# Pairing a minibinder with a leucine-rich repeat protein

A tyrosine on an exposed strand offers a binder both its backbone for hydrogen bonding and its ring for packing. It belongs to our target, a leucine-rich repeat domain-containing protein from Prolixibacter.

Target: MKLIFTLIFSLATLIAYGQEKRPGIFYGDAQYGTDHYILDLSWEGLRNFPVQALSPTIRVLILDHNNLTEIPNNITAMKNLRTLSLRDNDLQSVNKVLDLCDNLEELYLSDNPNLTELPYTLSNCKKLKLIDVSNTGIHQPPAWLRGMKQLYYFKYTKIVSGDKKK

Starting minibinder: MLSEKSKEAFERALIKLIEKFPDEDIVVEIDLGDTVVLFDIPKEKSEEYKSPKFLRERLKPIYEEMTEENAKKVIEKIEKELK

The predicted pose of the binder on its target:
Amino acid sequence: MKLIFTLIFSLATLIAYGQEKRPGIFYGDAQYGTDHYILDLSWEGLRNFPVQALSPTIRVLILDHNNLTEIPNNITAMKNLRTLSLRDNDLQSVNKVLDLCDNLEELYLSDNPNLTELPYTLSNCKKLKLIDVSNTGIHQPPAWLRGMKQLYYFKYTKIVSGDKKK
Amino acid sequence: MLSEKSKEAFERALIKLIEKFPDEDIVVEIDLGDTVVLFDIPKEKSEEYKSPKFLRERLKPIYEEMTEENAKKVIEKIEKELK
Repeated sequence: MKLIFTLIFSLATLIAYGQEKRPGIFYGDAQYGTDHYILDLSWEGLRNFPVQALSPTIRVLILDHNNLTEIPNNITAMKNLRTLSLRDNDLQSVNKVLDLCDNLEELYLSDNPNLTELPYTLSNCKKLKLIDVSNTGIHQPPAWLRGMKQLYYFKYTKIVSGDKKK
Repeated sequence: MLSEKSKEAFERALIKLIEKFPDEDIVVEIDLGDTVVLFDIPKEKSEEYKSPKFLRERLKPIYEEMTEENAKKVIEKIEKELK
């Protein structure tokens, strides 16, 4: 069983490496260009934020489809982080120190059903352009969102009512 | 996937909206069924958003899930505001 896990992880790394990418980092994604560092740890069954992700060289961190409950304070070590994706996790909050990631541009938080609010400190993210909180407990934009001049995209799930008309 | 013709029609509608309200912050509520995208066009960036290339890049994540029916409905709402 552990050997099978190692082979599957190695195969995913080999596939990415066969496209002339550095080991463990997806490189040359058309969206991010050839000089971006991408770390994709989706579907790894993670319950804790991975230590190898806390690197100043990573620009895109994808942690989709894990069991993460929080973003740690030492996320601030990721000085070049531009995209943070945490789709389909168990987040209960977004760490207020995330605004110290000065280069953050995109935040994907969809499918975190226990996430009910965003910290006001996100209004300090001067480069944050996109926030997706669909399929969370957030059903309207926070009032402070309008002060974010770089933000052009905010996605959320409407409160679904069987009474469509009253 | 939304057709090129529909993307062009949607972008034309947005540009006309910007041209009609050049001194206003514009927020377009794009209803995708269960979800909504608030697409924000601040008045300070109206000239940038009138560039077809810039606008297309900003609409890219919306186009990945927008249906022909969604696009038609939003265009119709915009056209009502233009009258």

All structures and outcomes here are computed, reflecting a model's judgment of the interface rather than any measurement.

The binder has 83 residues, and every higher number below belongs to the target. The binder's second strand pairs with the target from Tyr152 to Tyr156, the tyrosine above, while its third helix covers Tyr152 and Tyr153. Each mutant is compared with the reference, the best design so far.

## The pairing strand

Q: Is the interaction likely to be reinforced by Val36 to Ile and Asp40 to Ser?

A: Yes, it is predicted to be reinforced, and this mutant becomes the reference. Both positions keep their backbone hydrogen bonds. Ile36 brings a larger hydrophobic group to target Tyr156 and Lys158, while Ser40 gives up packing against Tyr152. Binder Thr35 now reaches Tyr156, and Asp25 and Pro42 engage Lys149. Either swap could be responsible.

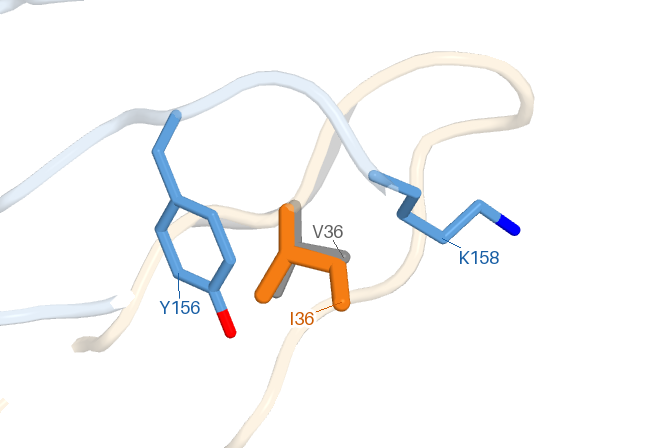
Val36 to Ile beside target Tyr156 and Lys158, with the old side chain gray, the new one orange and target residues blue. The close-ups each come from a single predicted structure, whose polar contacts are dashed; some don't hold up in repeat predictions, and the text doesn't count them.

Q: How does the mutant with Gly33 to Arg and Leu38 to Ile fare against the target?

A: It fares worse in the prediction. Arg33 loses glycine's backbone hydrogen bond to target Lys158. Ile38 still meets Tyr156 but no longer packs against Pro141 or Phe154, perhaps because it branches closer to the backbone than leucine.

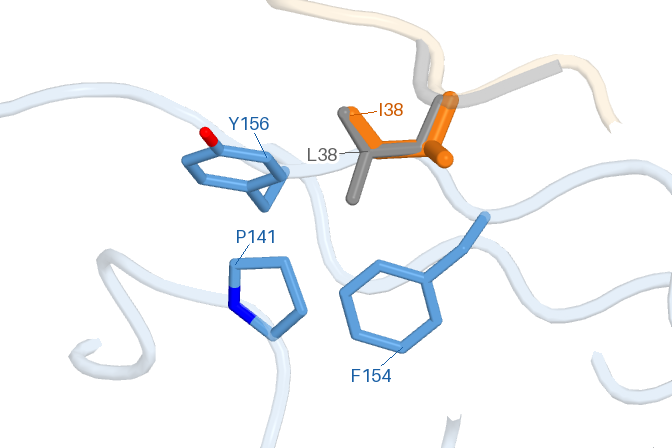
Leu38 to Ile beside target Pro141, Phe154 and Tyr156.

## The third helix and the strands beside it

Q: Do Lys45 to Leu and Pro61 to Lys improve affinity?

A: Yes, predicted affinity improves, and both swaps join the reference. Loop position 45 only grazes the target before and after. In the helix, Lys61 keeps proline's contact with target Tyr153 and adds Leu130, while binder Glu65 gains a hydrogen bond to Tyr153. Lysine's long hydrocarbon stem may compensate for the like charge of nearby Arg87.

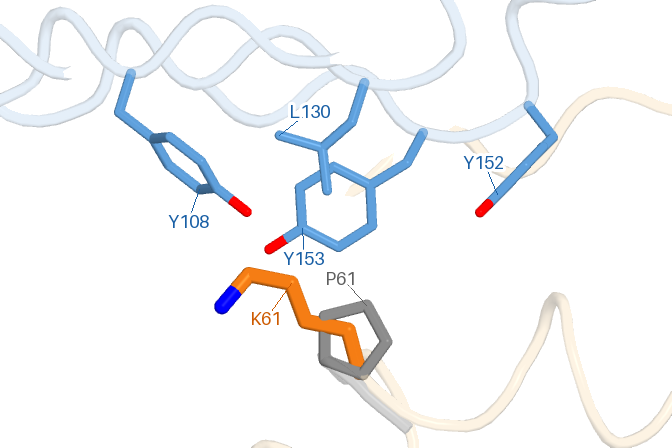
Pro61 to Lys beside target Tyr108, Leu130, Tyr152 and Tyr153.

Q: How would binding shift with Thr35 to Ser and Ile62 to Val?

A: It would probably not shift, according to the model, so the reference stays. Each swap removes a methyl group. Ser35, on the pairing strand, keeps target Lys155 but loses Tyr156, and Val62 still rests against Tyr153.

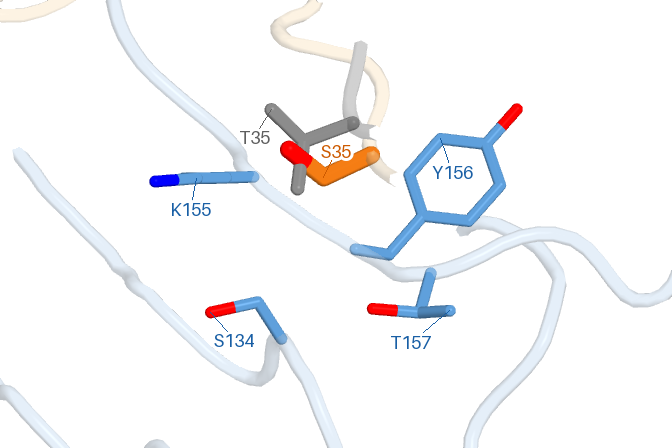
Thr35 to Ser beside target Ser134, Lys155, Tyr156 and Thr157.

Q: Should I expect Thr35 to Ser with Ser51 to Asp to leave binding intact, or change it?

A: Expect it to stay intact, and neither swap is kept. Loop position 51 makes no lasting target contact either way. Ser35 again lets go of Tyr156, which suggests that this contact matters little.

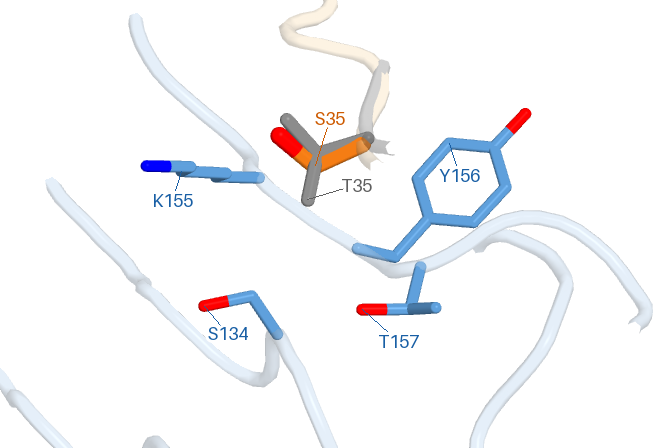
Thr35 to Ser near target Lys155, Tyr156 and Thr157.

Q: Are Glu29 to Pro and Ala71 to Val likely to reinforce the interaction?

A: No, the modelled interaction is left much as it is, and the reference holds. On the first strand, Pro29 loses only a glancing contact with target Tyr156. Position 71, in the fourth helix, engages the target in neither form.

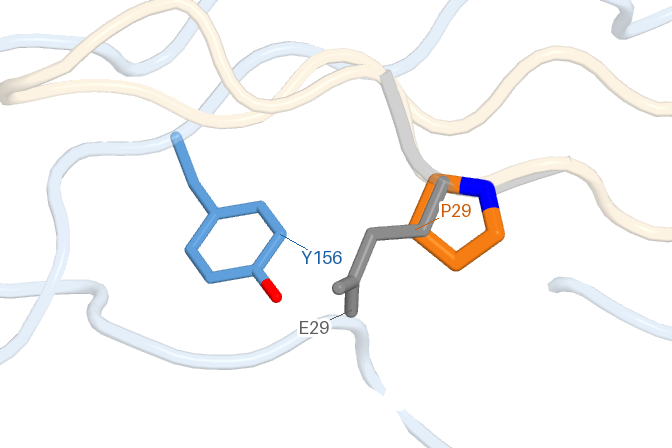
Glu29 to Pro beside target Tyr156.

## The hairpin turn, pairing strand and flanking contacts

Q: How does the mutant with Thr35 to Val and Lys61 to Ala compare with the reference?

A: It is predicted to fare worse. Val35 keeps its contacts and adds target Thr157, but lacks threonine's hydroxyl. Ala61 holds Tyr153 and falls short of Leu130. That fits a benefit from length at position 61, though the swaps are not separated.

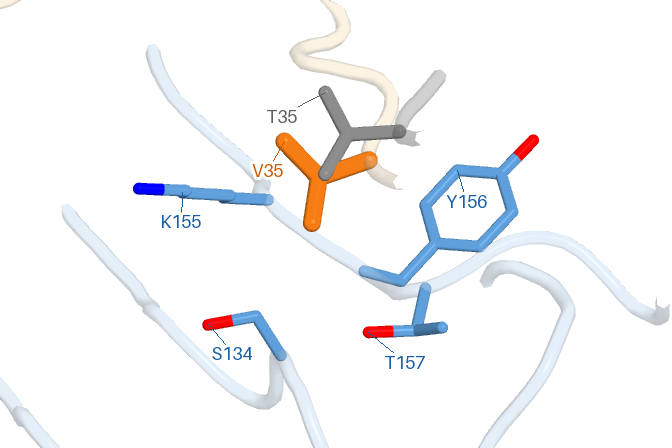
Thr35 to Val beside target Ser134, Lys155, Tyr156 and Thr157.

Q: Could you tell me whether Asp34 to Met and Phe39 to Tyr improve affinity?

A: No, computed affinity drops. Met34, in the turn, keeps the backbone hydrogen bond to target Lys158, and Tyr39 still lies against Tyr152. However, the binder shifts on the target, and its Leu38 stops packing against Phe154. Removing a negative charge near a lysine may also cost something.

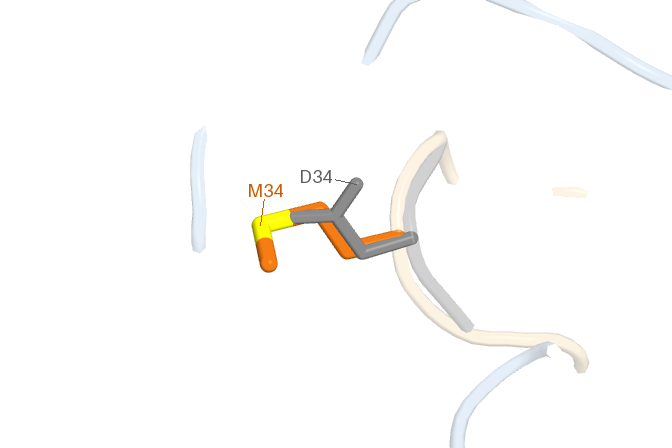
Asp34 to Met, with the old binder laid onto the new pose.

Q: How would binding shift if the binder took on Ile36 to Gly and Glu44 to Asp?

A: It is predicted to weaken greatly. Gly36 keeps its backbone hydrogen bond but has no side chain to lay against target Tyr156 and Lys158, and glycine generally destabilizes strands. Binder Leu38 also loses packing against Phe154 and Tyr156. A salt bridge from loop residue Asp44 to Lys149 and a hydrogen bond from Glu29 to Tyr156 apparently cannot compensate.

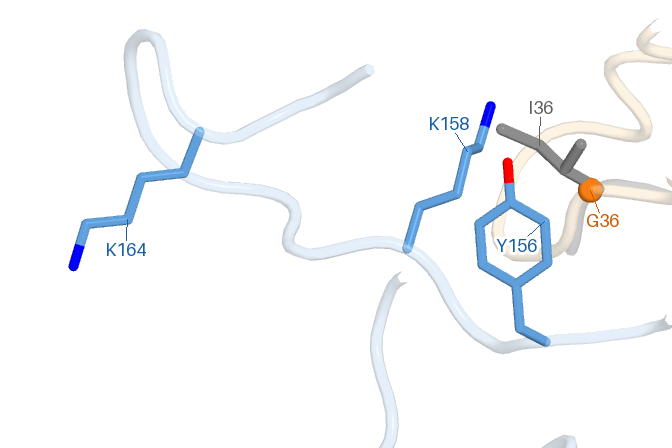
Ile36 to Gly beside target Tyr156, Lys158 and Lys164.

Q: Should I expect Ile36 to Met and Arg58 to Lys to preserve binding, or change it?

A: Expect a change for the worse. Met36 still contacts target Tyr156 and Lys158, and helix residue Lys58 still meets Tyr152, but binder Leu38 loses its packing against Phe154. Flexible methionine may brace the strand less well than beta-branched isoleucine.

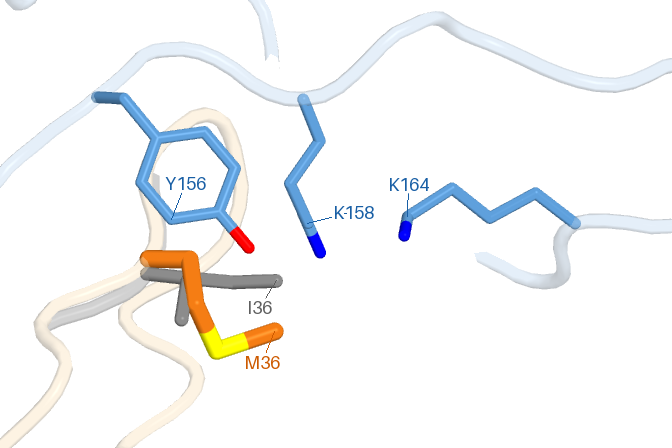
Ile36 to Met beside target Tyr156, Lys158 and Lys164.

Q: Is the interaction likely to be reinforced by Asp34 to Trp and Arg58 to Asn?

A: No, it is predicted to be severely undermined. Trp34 keeps the backbone bond to target Lys158 and Asn58 still touches Tyr152, so the contacts do not explain the loss.

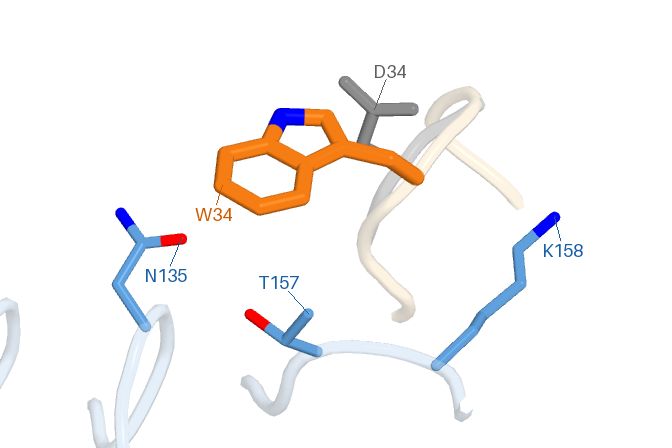
Asp34 to Trp beside target Asn135, Thr157 and Lys158.

Q: How does the mutant with Asp31 to Glu and Val37 to Ile fare?

A: It fares about equally in the model and is not kept. Glu31 preserves the salt bridge to target Lys158, and Ile37 the packing against Tyr153 and Lys155. Conserving the chemistry seems sufficient, although binder Gly33 loses its bond to Lys158 and Thr35 its contact with Tyr156.

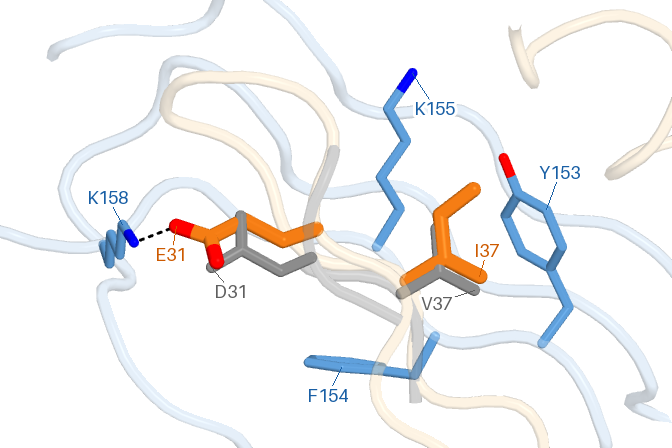
Val37 to Ile and Asp31 to Glu with target Tyr153, Phe154, Lys155 and Lys158.

## The strands and the segment that follows them

Q: Do Ile36 to Met and Glu44 to Ile improve affinity?

A: No, predicted affinity drops sharply. Met36 keeps its contacts, but binder Leu38 again loses packing against target Phe154. Ile44 only brushes Lys149, where glutamate lies against it with a complementary charge. The steeper fall than in the earlier Met36 mutant suggests that this acid matters.

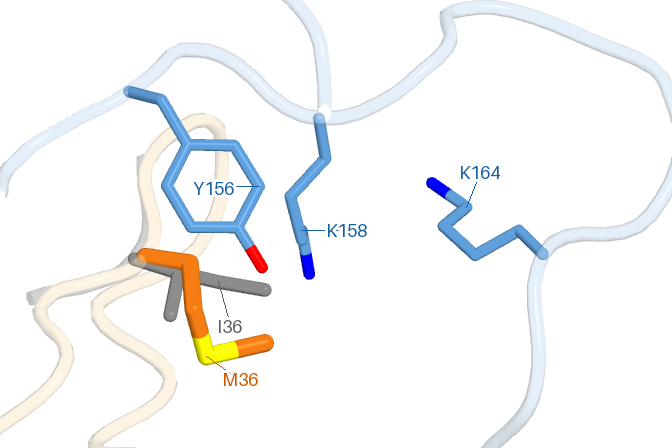
Ile36 to Met near target Tyr156 and Lys158.

Q: How would binding shift with Glu29 to Pro and Pro42 to Ala?

A: It is predicted to strengthen, and this mutant becomes the reference. Pro29 again loses its faint contact with target Tyr156. Ala42 packs against Lys149 as proline does, and binder Arg58 gains a hydrogen bond to Gln150. Since the earlier Pro29 mutant is neutral, a loop relaxed by Ala42 is a plausible cause, though that swap is not tested alone.

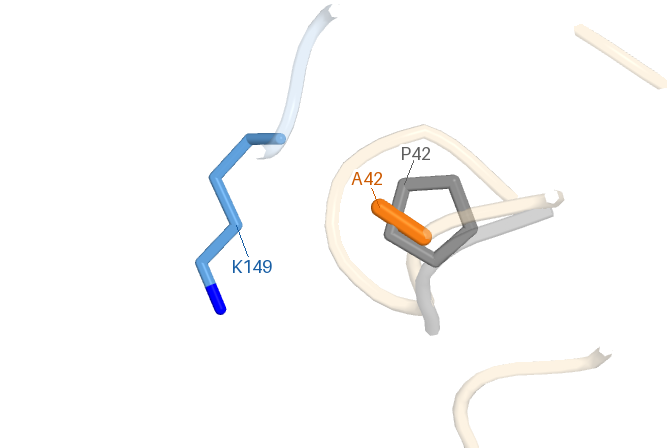
Pro42 to Ala beside target Lys149.

Q: Should I expect Val37 to Gly and Tyr49 to Val to leave binding intact, or change it?

A: Expect a large change for the worse. Gly37 merely skims target Tyr153 and Lys155, where valine packs, and binder Lys61 loses Tyr153 too. In the second helix, Val49 gives up a marginal contact with Tyr152. The stripped strand seems the likelier cause, but losing the tyrosine could also disturb the binder's fold.

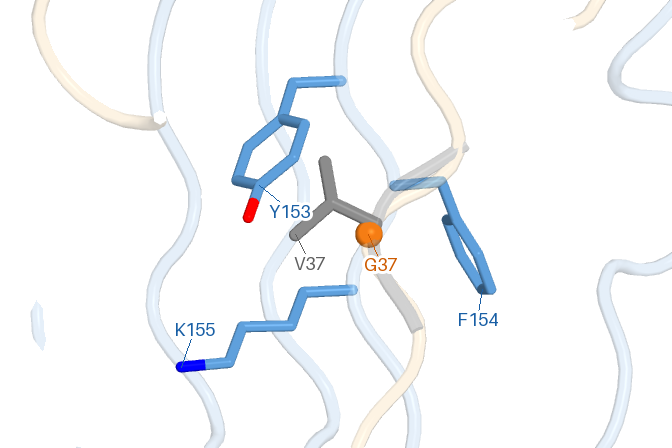
Val37 to Gly beside target Tyr153, Phe154 and Lys155.

## The whole interface

The best design carries Glu29 to Pro, Val36 to Ile, Asp40 to Ser, Pro42 to Ala, Lys45 to Leu and Pro61 to Lys. It is predicted to bind far better than the start, with a confidently modelled interface.

Final design: MLSEKSKEAFERALIKLIEKFPDEDIVVPIDLGDTIVLFSIAKELSEEYKSPKFLRERLKKIYEEMTEENAKKVIEKIEKELK

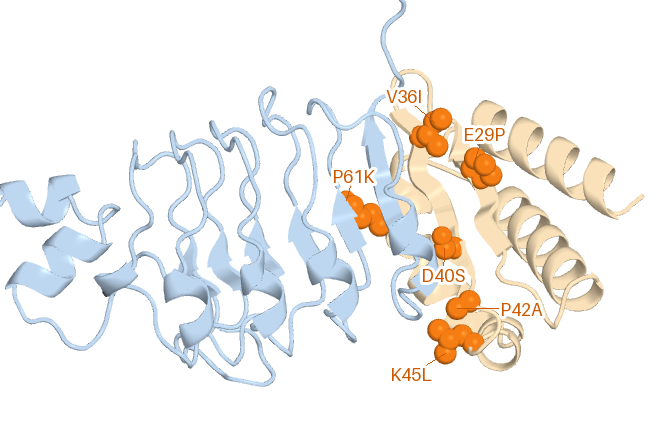
The final complex, with the target pale blue, the binder pale orange and side chains that differ from the start as orange spheres.

The predictions favor a binder strand whose backbone pairs with target Tyr152, Phe154 and Tyr156 and whose side chains are branched and hydrophobic: isoleucine at 36, valine or isoleucine at 37, and leucine at 38. They favor acids at binder positions 31 and 34 near target Lys158, and at 44 facing Lys149. On the helix, they favor Arg58 against Tyr152 and a long side chain at 61 reaching Leu130. Ser35 and Val62 are tolerated.

Because the swaps come in pairs, these preferences are inferences. They argue against glycine in the pairing strand, methionine at 36, bulky hydrophobic residues in place of the acids at 34 and 44, and shorter side chains at 58 and 61.